Scientist: What is the target, and where on it does the binder sit?

Colleague: It is a TetR-type helix-turn-helix domain protein from Moraxellaceae; proteins of this family typically bind DNA and regulate transcription. The site lies further along the chain, between Phe103 and Gln187, mostly on helices. It mixes greasy residues such as Phe118, Ile121, Leu150, Leu154, Leu176 and Leu179 with polar or charged ones such as His104, Asp122, Asn153 and Asp175.

Scientist: Here are the sequences we start from, the second being a 63-residue minibinder.

Target: MTIKKRHVLETALFLFHQEGFSNVGVDRIIAESKIAKMTFYKNFPSKIQLIEACLREESLQIQAAIHEKLARCQTHEPLEKLKAIYNWHHALIHSEGFNGDLFHKAASTFLQQDSEVFAIIDQHKTWQFKLIKAQLLQLQIRQPDTLASLLVNLLDGMLCNAKHDLISSGGVDHDLWQLFEHCLIQQKISLSA

Starting binder: MKKVDYKKLMKKYAKEAKKVLKDEGITLDDLFNPKNPEEKKRYAAIRSKYSLAIFFLALKEML

The predicted pose of the binder on its target:
Amino acid sequence: MTIKKRHVLETALFLFHQEGFSNVGVDRIIAESKIAKMTFYKNFPSKIQLIEACLREESLQIQAAIHEKLARCQTHEPLEKLKAIYNWHHALIHSEGFNGDLFHKAASTFLQQDSEVFAIIDQHKTWQFKLIKAQLLQLQIRQPDTLASLLVNLLDGMLCNAKHDLISSGGVDHDLWQLFEHCLIQQKISLSA
Amino acid sequence: MKKVDYKKLMKKYAKEAKKVLKDEGITLDDLFNPKNPEEKKRYAAIRSKYSLAIFFLALKEML
Repeated sequence: MTIKKRHVLETALFLFHQEGFSNVGVDRIIAESKIAKMTFYKNFPSKIQLIEACLREESLQIQAAIHEKLARCQTHEPLEKLKAIYNWHHALIHSEGFNGDLFHKAASTFLQQDSEVFAIIDQHKTWQFKLIKAQLLQLQIRQPDTLASLLVNLLDGMLCNAKHDLISSGGVDHDLWQLFEHCLIQQKISLSA
Repeated sequence: MKKVDYKKLMKKYAKEAKKVLKDEGITLDDLFNPKNPEEKKRYAAIRSKYSLAIFFLALKEML
């Protein structure tokens, strides 16, 4: 990827996070990135292709951030890694300036359109599912696919509902990990004597 | 642990999830096991919108 293409991508990604996809036009992205209009369209033939590129980059940045957090685990036990994944999302939704999940915004705007948006979102969620399932398998959980899907669903819901129930719920979001952890303990395969 | 009445909270959100599933004509198992790309998109939207309710219903059924 060229320096100019990356600069446009990063500019667009920042603006989409701040204002959403509908409120940010190509002309504004061109102006903010200080790139010629012809050069922009050479790199991104349409707004939807730019959005798809932004979603792919967002996925890579999230993967890198989560893997960095996992690398800092003290024991590297599967339960510690699962808690680290949860804590990363919990910290994100409580960070100053959090304005909603970019994948959810894209799904709300574009999933009914003939585009690659669904495939990119699906690939990202598949990555999350596989990461979580690997830890559940090491814990010998009875229903690893179901619980992996449930945790991915919870994390996605935390990102989508951060401004409503989680903020106003009197600490329910702080305790959701404890409830999930309790379920894991109940689903653990007992060793037979 | 905080003095949140988790039993009452779980009942509230599980009831919401059951209503959503009934209105959509699907089971919780269907919701997590879409059969084709169209169901995959539809069920992902439902899971995202009602994630907390679905979480509590699933926990209630597993516990």

Scientist: How are effects judged?

Colleague: By computation alone: a structure prediction model scores each interface, and we compare those scores. Nothing here, structure or outcome, is measured.

Scientist: Take the first mutant, Lys41Pro, on the binder's helix 3. What does it do?

Colleague: Lys41 lies against the target's Phe118. The mutant scores level with the parent, which stays as it is. Pro41 still meets Phe118. The model also drops the contacts of binder Tyr6 and Lys40 with Asp175 and Asp122, yet the score doesn't move, and the contacts don't say why.

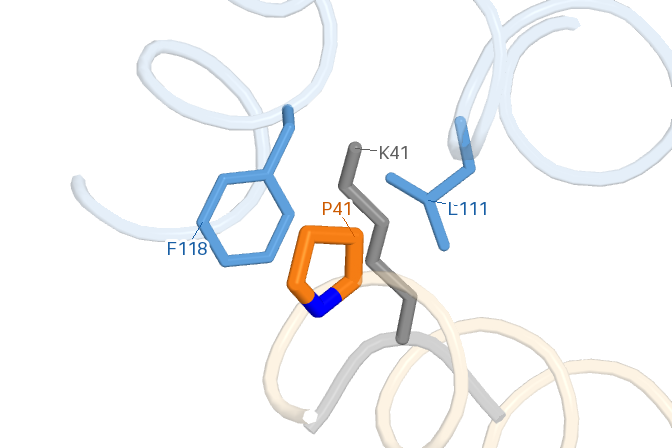
Close-up of Lys41Pro, with the old side chain in gray, the new one in orange and the target's Leu111 and Phe118 in blue. Throughout, dashed lines are the polar contacts of just the one model drawn; the discussion ignores those that don't recur across predictions.

Scientist: And Tyr6Arg, on helix 1?

Colleague: Tyr6 hydrogen-bonds to the target's Asp175 and also rests on Leu179. By the model, the mutant is about as likely to bind as the parent, so Tyr6 stays. Arg6 forms a salt bridge with Asp175 but gives up Leu179, which Met10 of the binder now reaches. Perhaps the added charge pairing and the lost greasy contact cancel out.

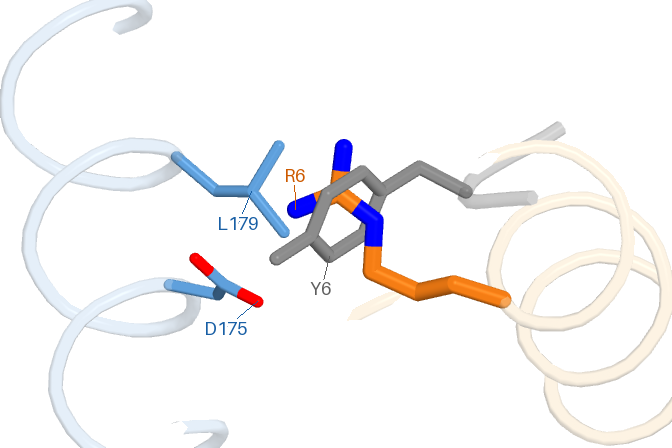
Close-up of Tyr6Arg near the target's Asp175 and Leu179.

Scientist: Next is Ser48Met, on helix 3. What is Ser48 doing beforehand?

Colleague: It makes one hydrogen bond, to the target's His104. The replacement outperforms the parent in silico by a wide margin, so Met48 is carried forward. It covers His104, Ala107 and Ile121. The likely reason is size and greasiness: a long nonpolar side chain suits this pocket better than a small polar one.

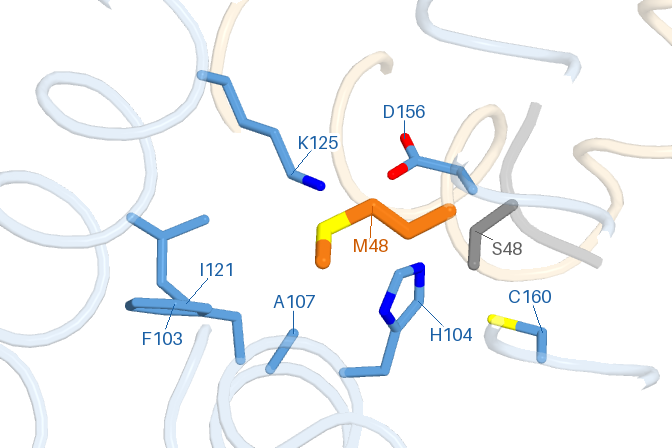
Close-up of Ser48Met among target residues including His104, Ala107 and Ile121.

Scientist: Now three replacements together: Lys41Leu, Leu52His and Phe56Asn.

Colleague: In the parent, Lys41 touches Leu111 and Phe118 and hydrogen-bonds to the backbone of Leu111. Leu52 sits on Gly157 and Asn161, and Phe56 on Leu166 and Leu176. The mutant scores far below the parent and is dropped. The whole binder shifts: Leu41 and Asn56 keep only faint contact, with Gln112 and Leu179, while His52 moves onto Leu176. Putting polar side chains at two greasy positions probably contributes, but the three effects can't be separated.

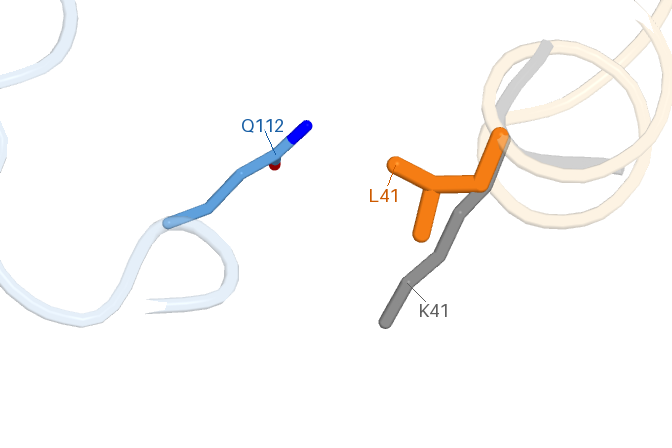
Close-up of Lys41Leu near the target's Gln112, with the old binder laid onto the new pose.

Scientist: What about Ser51Pro, on helix 4?

Colleague: Ser51 touches the target's Asp156, its backbone hydrogen-bonds to Asn153, and its side chain hydrogen-bonds to the backbone of Gly157. The replacement is expected to help, plainly though not hugely, and Pro51 joins Met48 in the parent. The backbone bond to Asn153 survives, and Pro51 now lies against Asp156, Gly157 and Cys160. Its larger nonpolar surface may outweigh the lost side-chain hydrogen bond.

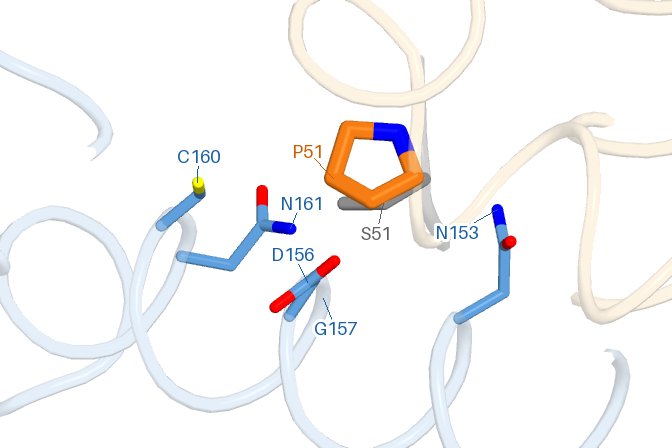
Close-up of Ser51Pro beside the target's Asn153, Asp156, Gly157 and Cys160.

Scientist: Back to position 6, with Tyr6Met?

Colleague: Tyr6 now touches Val172, Asp175 and Leu179 and hydrogen-bonds to the backbone of Val172. The score is essentially unchanged, and the parent keeps Tyr6. Met6 holds on to Asp175 and Leu179, while the binder's Val4 picks up Val172. That rearrangement may be why nothing is lost overall.

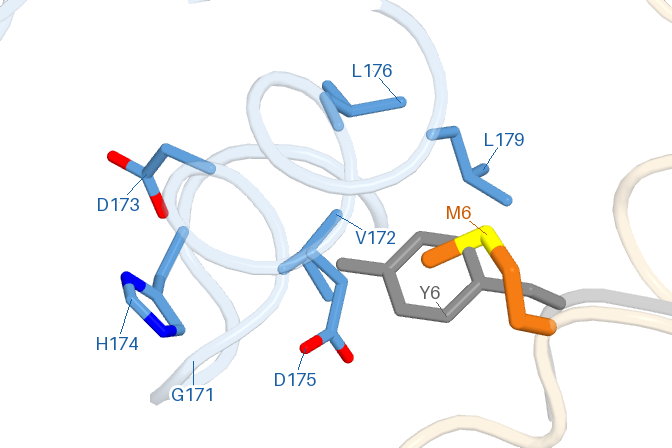
Close-up of Tyr6Met near target residues including Val172, Asp175 and Leu179.

Scientist: Does Ala45Thr, on helix 3, matter?

Colleague: Ala45 rests on the target's Leu111. The mutant neither outperforms nor underperforms the parent in silico, so Ala45 remains. Thr45 meets the same Leu111, which fits a flat result.

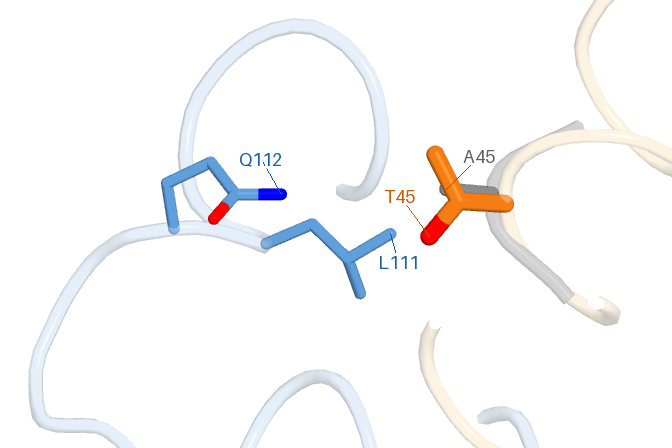
Close-up of Ala45Thr near the target's Leu111 and Gln112.

Scientist: Then Phe32Leu, on helix 2?

Colleague: Phe32 lies against the target's Ser149. This replacement is expected to hurt, and it isn't kept. Leu32 only grazes Ser149, and the binder's Leu59 loses Leu150. Leucine is smaller and lacks the flat ring, so it probably covers less here.

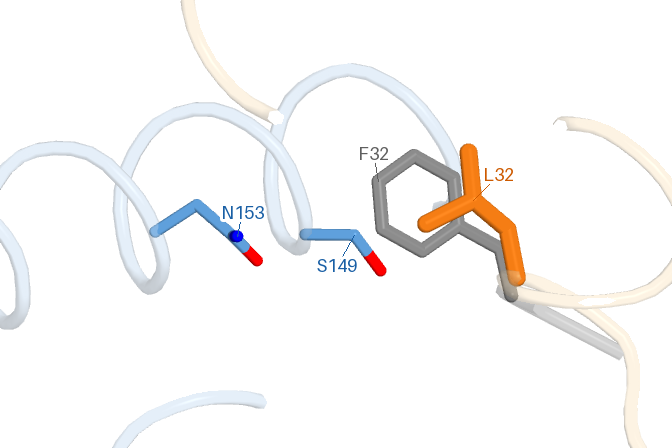
Close-up of Phe32Leu near the target's Ser149 and Asn153.

Scientist: Another triple: Ala45Val, Phe56Leu and Leu63Ile.

Colleague: Ala45 touches Leu111, Phe56 touches Leu176, and Leu63, at the binder's end, touches His182 and Cys183. The mutant scores below the parent, which stands. Val45 keeps Leu111, but Leu56 and Ile63 have only weak contact, with Leu166 and His182. Poorer contact at 56 and 63 may be to blame, though the trial can't say which matters.

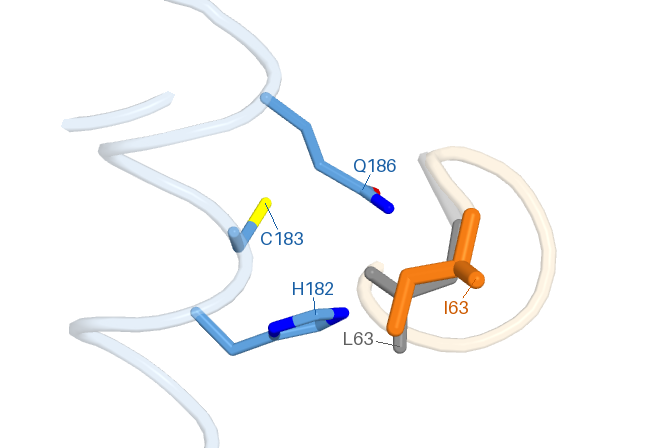
Close-up of Leu63Ile near the target's His182, Cys183 and Gln186.

Scientist: Would an aromatic ring do at position 48? The mutant is Met48Phe.

Colleague: Met48 touches Phe103, His104, Ala107 and Ile121. The model rates the two about equal, and Met48 stays. Phe48 loses Phe103 but gains Lys125 and keeps the other three. Both side chains are large and nonpolar, which may be what counts here.

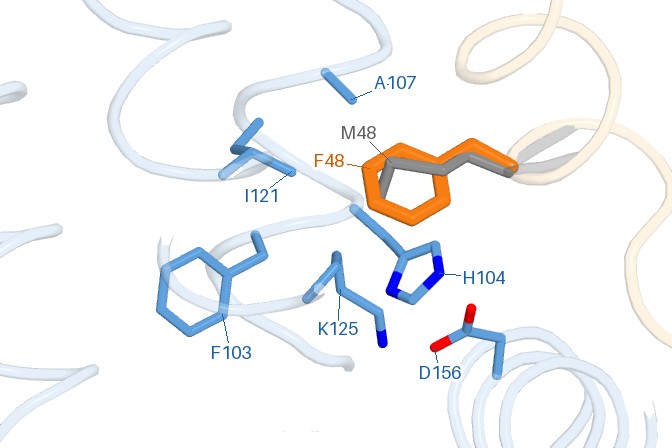
Close-up of Met48Phe among target residues including His104, Ala107, Ile121 and Lys125.

Scientist: And Lys40Met, on helix 3?

Colleague: Lys40 forms a salt bridge with the target's Asp122. The mutant is less likely to bind, by the model, so Lys40 stays. Met40 has no lasting contact with the target. The simplest reading is that an uncharged side chain can't pair with Asp122.

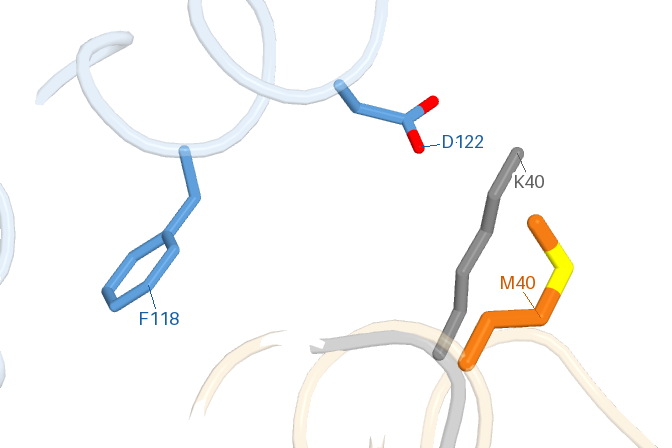
Close-up of Lys40Met near the target's Phe118 and Asp122.

Scientist: Position 45 again, as Ala45Ser?

Colleague: Ala45 still rests on Leu111. No real change in score follows, and the parent is kept. Ser45 lies loosely by Leu111 and Gln112; it is nearly as small as alanine, so a small effect is unsurprising.

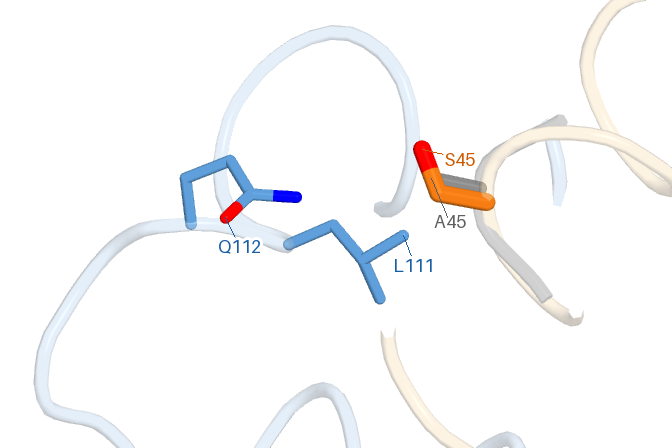
Close-up of Ala45Ser near the target's Leu111 and Gln112.

Scientist: Now three methionines at once: Tyr6Met, Ala44Met and Leu52Met.

Colleague: Tyr6 contacts Val172, Asp175 and Leu179, Ala44 contacts Phe118, and Leu52 contacts Gly157 and Asn161. Together the replacements score above the parent, and all three are carried forward. Met44 reaches Phe118, Ile121 and Asp122; Met52 reaches Leu154, Gly157 and Ile167; Met6 keeps Asp175 and Leu179. Longer nonpolar side chains plausibly cover more greasy surface. Tyr6Met is neutral alone, which hints at 44 and 52, but neither is tested singly.

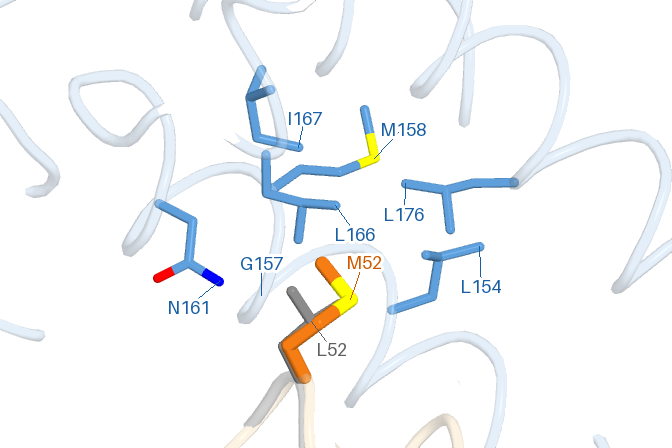
Close-up of Leu52Met among target residues including Leu154, Gly157 and Ile167.

Scientist: What of Lys41Ser, Phe55Leu and Ala58Val together?

Colleague: Lys41 touches Phe118, Phe55 touches Leu150, Asn153 and Leu154, and Ala58 only skims Leu150. The mutant underperforms badly in silico, and the parent is unchanged. Yet Ser41 and Leu55 keep their partners, and Val58 sits more firmly on Leu150. These contacts don't explain so large a drop.

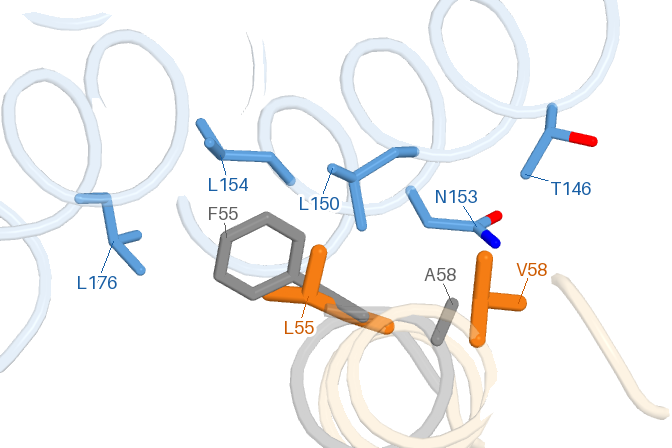
Close-up of Phe55Leu and Ala58Val near target residues including Leu150, Asn153 and Leu154.

Scientist: Does a longer polar side chain help at 45, as in Ala45Gln?

Colleague: Ala45 has only slight contact with Leu111 and Gln112. The mutant scores on a par with the parent, and Ala45 stays. Gln45 touches Leu111 and hydrogen-bonds to Gln112, but the extra bond brings no predicted gain, perhaps because this spot contributes little.

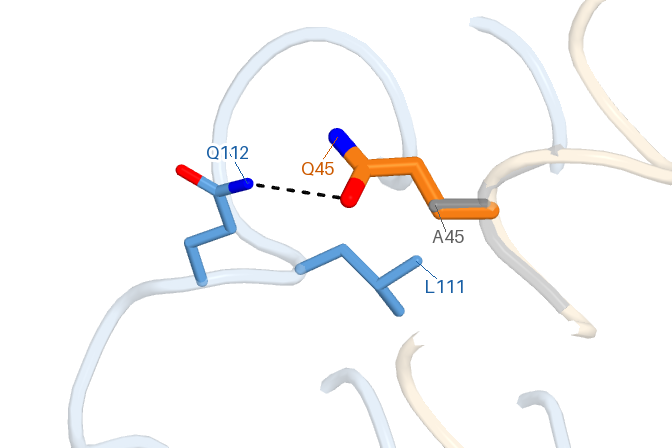
Close-up of Ala45Gln near the target's Leu111 and Gln112.

Scientist: And Phe55Leu on its own?

Colleague: Phe55 touches Leu150, Asn153 and Leu154. Alone, the replacement is still expected to hurt, so Phe55 stays. Leu55 meets Leu150, Leu154 and Leu176 but loses Asn153. Leucine's smaller, non-aromatic side chain may fill the space less well. This could account for part of the earlier triple's drop.

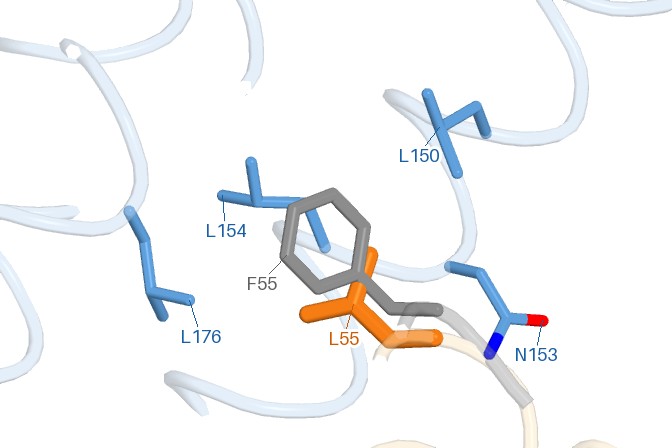
Close-up of Phe55Leu near the target's Leu150, Asn153, Leu154 and Leu176.

Scientist: What about Lys49Glu, on helix 3?

Colleague: Lys49 has no steady contact with the target. Reversing its charge leaves the score about where it was, and the parent keeps Lys49. Glu49 touches nothing on the target either, which probably explains the indifference.

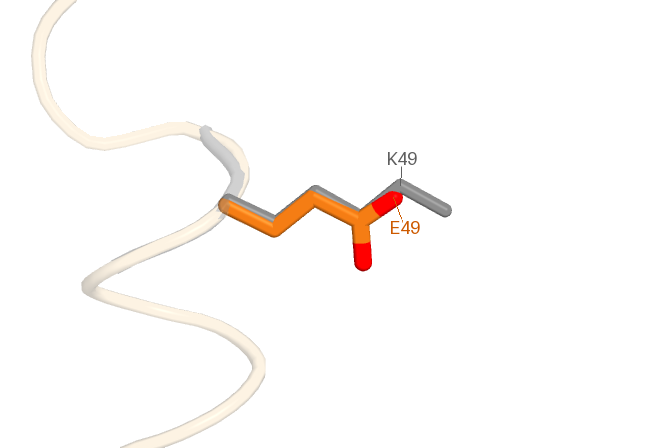
Close-up of Lys49Glu, with no target residue close enough to be drawn.

Scientist: Which design stands at the end?

Colleague: The parent carrying Tyr6Met, Ala44Met, Ser48Met, Leu52Met and Ser51Pro. It scores far above the starting design, and its modelled interface is confident.

Final binder: MKKVDMKKLMKKYAKEAKKVLKDEGITLDDLFNPKNPEEKKRYMAIRMKYPMAIFFLALKEML

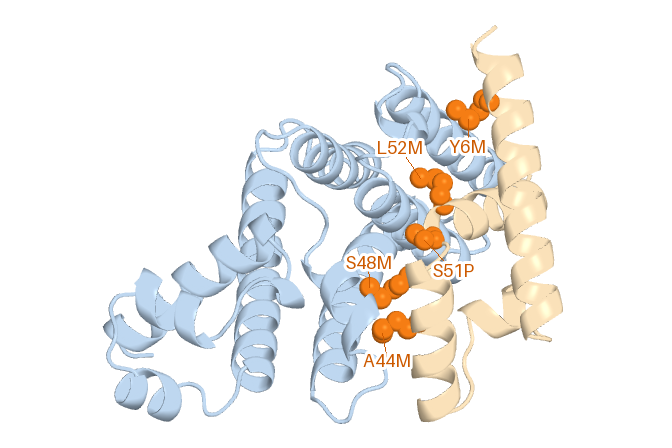
The whole final complex, with the target in pale blue, the binder in pale orange and the side chains that differ from the start as orange spheres.

Scientist: So what does this target want from a binder?

Colleague: The predictions favor a broad nonpolar face with a well-placed positive charge. Position 48 gives the clearest lesson: a large nonpolar side chain, Met or Phe, against His104, Ala107 and Ile121, rather than a small polar one. Pro suits 51, beside Asp156, Gly157 and Cys160. Met at 44 and 52 looks useful over Phe118, Ile121 and Leu154, though that evidence comes from a combination.

Scientist: What should be left alone?

Colleague: Keep Phe at 32 and 55, where Leu scores lower even when it retains contacts. Keep Lys at 40, facing Asp122; Met there is predicted to hurt, although Lys41Pro loses the same salt bridge in the model at no cost. Be wary of replacing Phe56: Asn and Leu there appear only in combinations that score lower, so the blame is unproven.

Scientist: And where is there freedom?

Colleague: Position 6 accepts Tyr, Arg or Met, and 45 accepts Ala, Thr, Ser or Gln, with little predicted difference. Position 49 points at nothing on the target, so changes there are unlikely to improve the interface. At 41, Pro is neutral, while Leu and Ser are seen only in combinations that fare much worse. Above all, avoid swapping greasy contacts for polar ones on helix 4, and don't count on one added hydrogen bond or salt bridge to raise the score.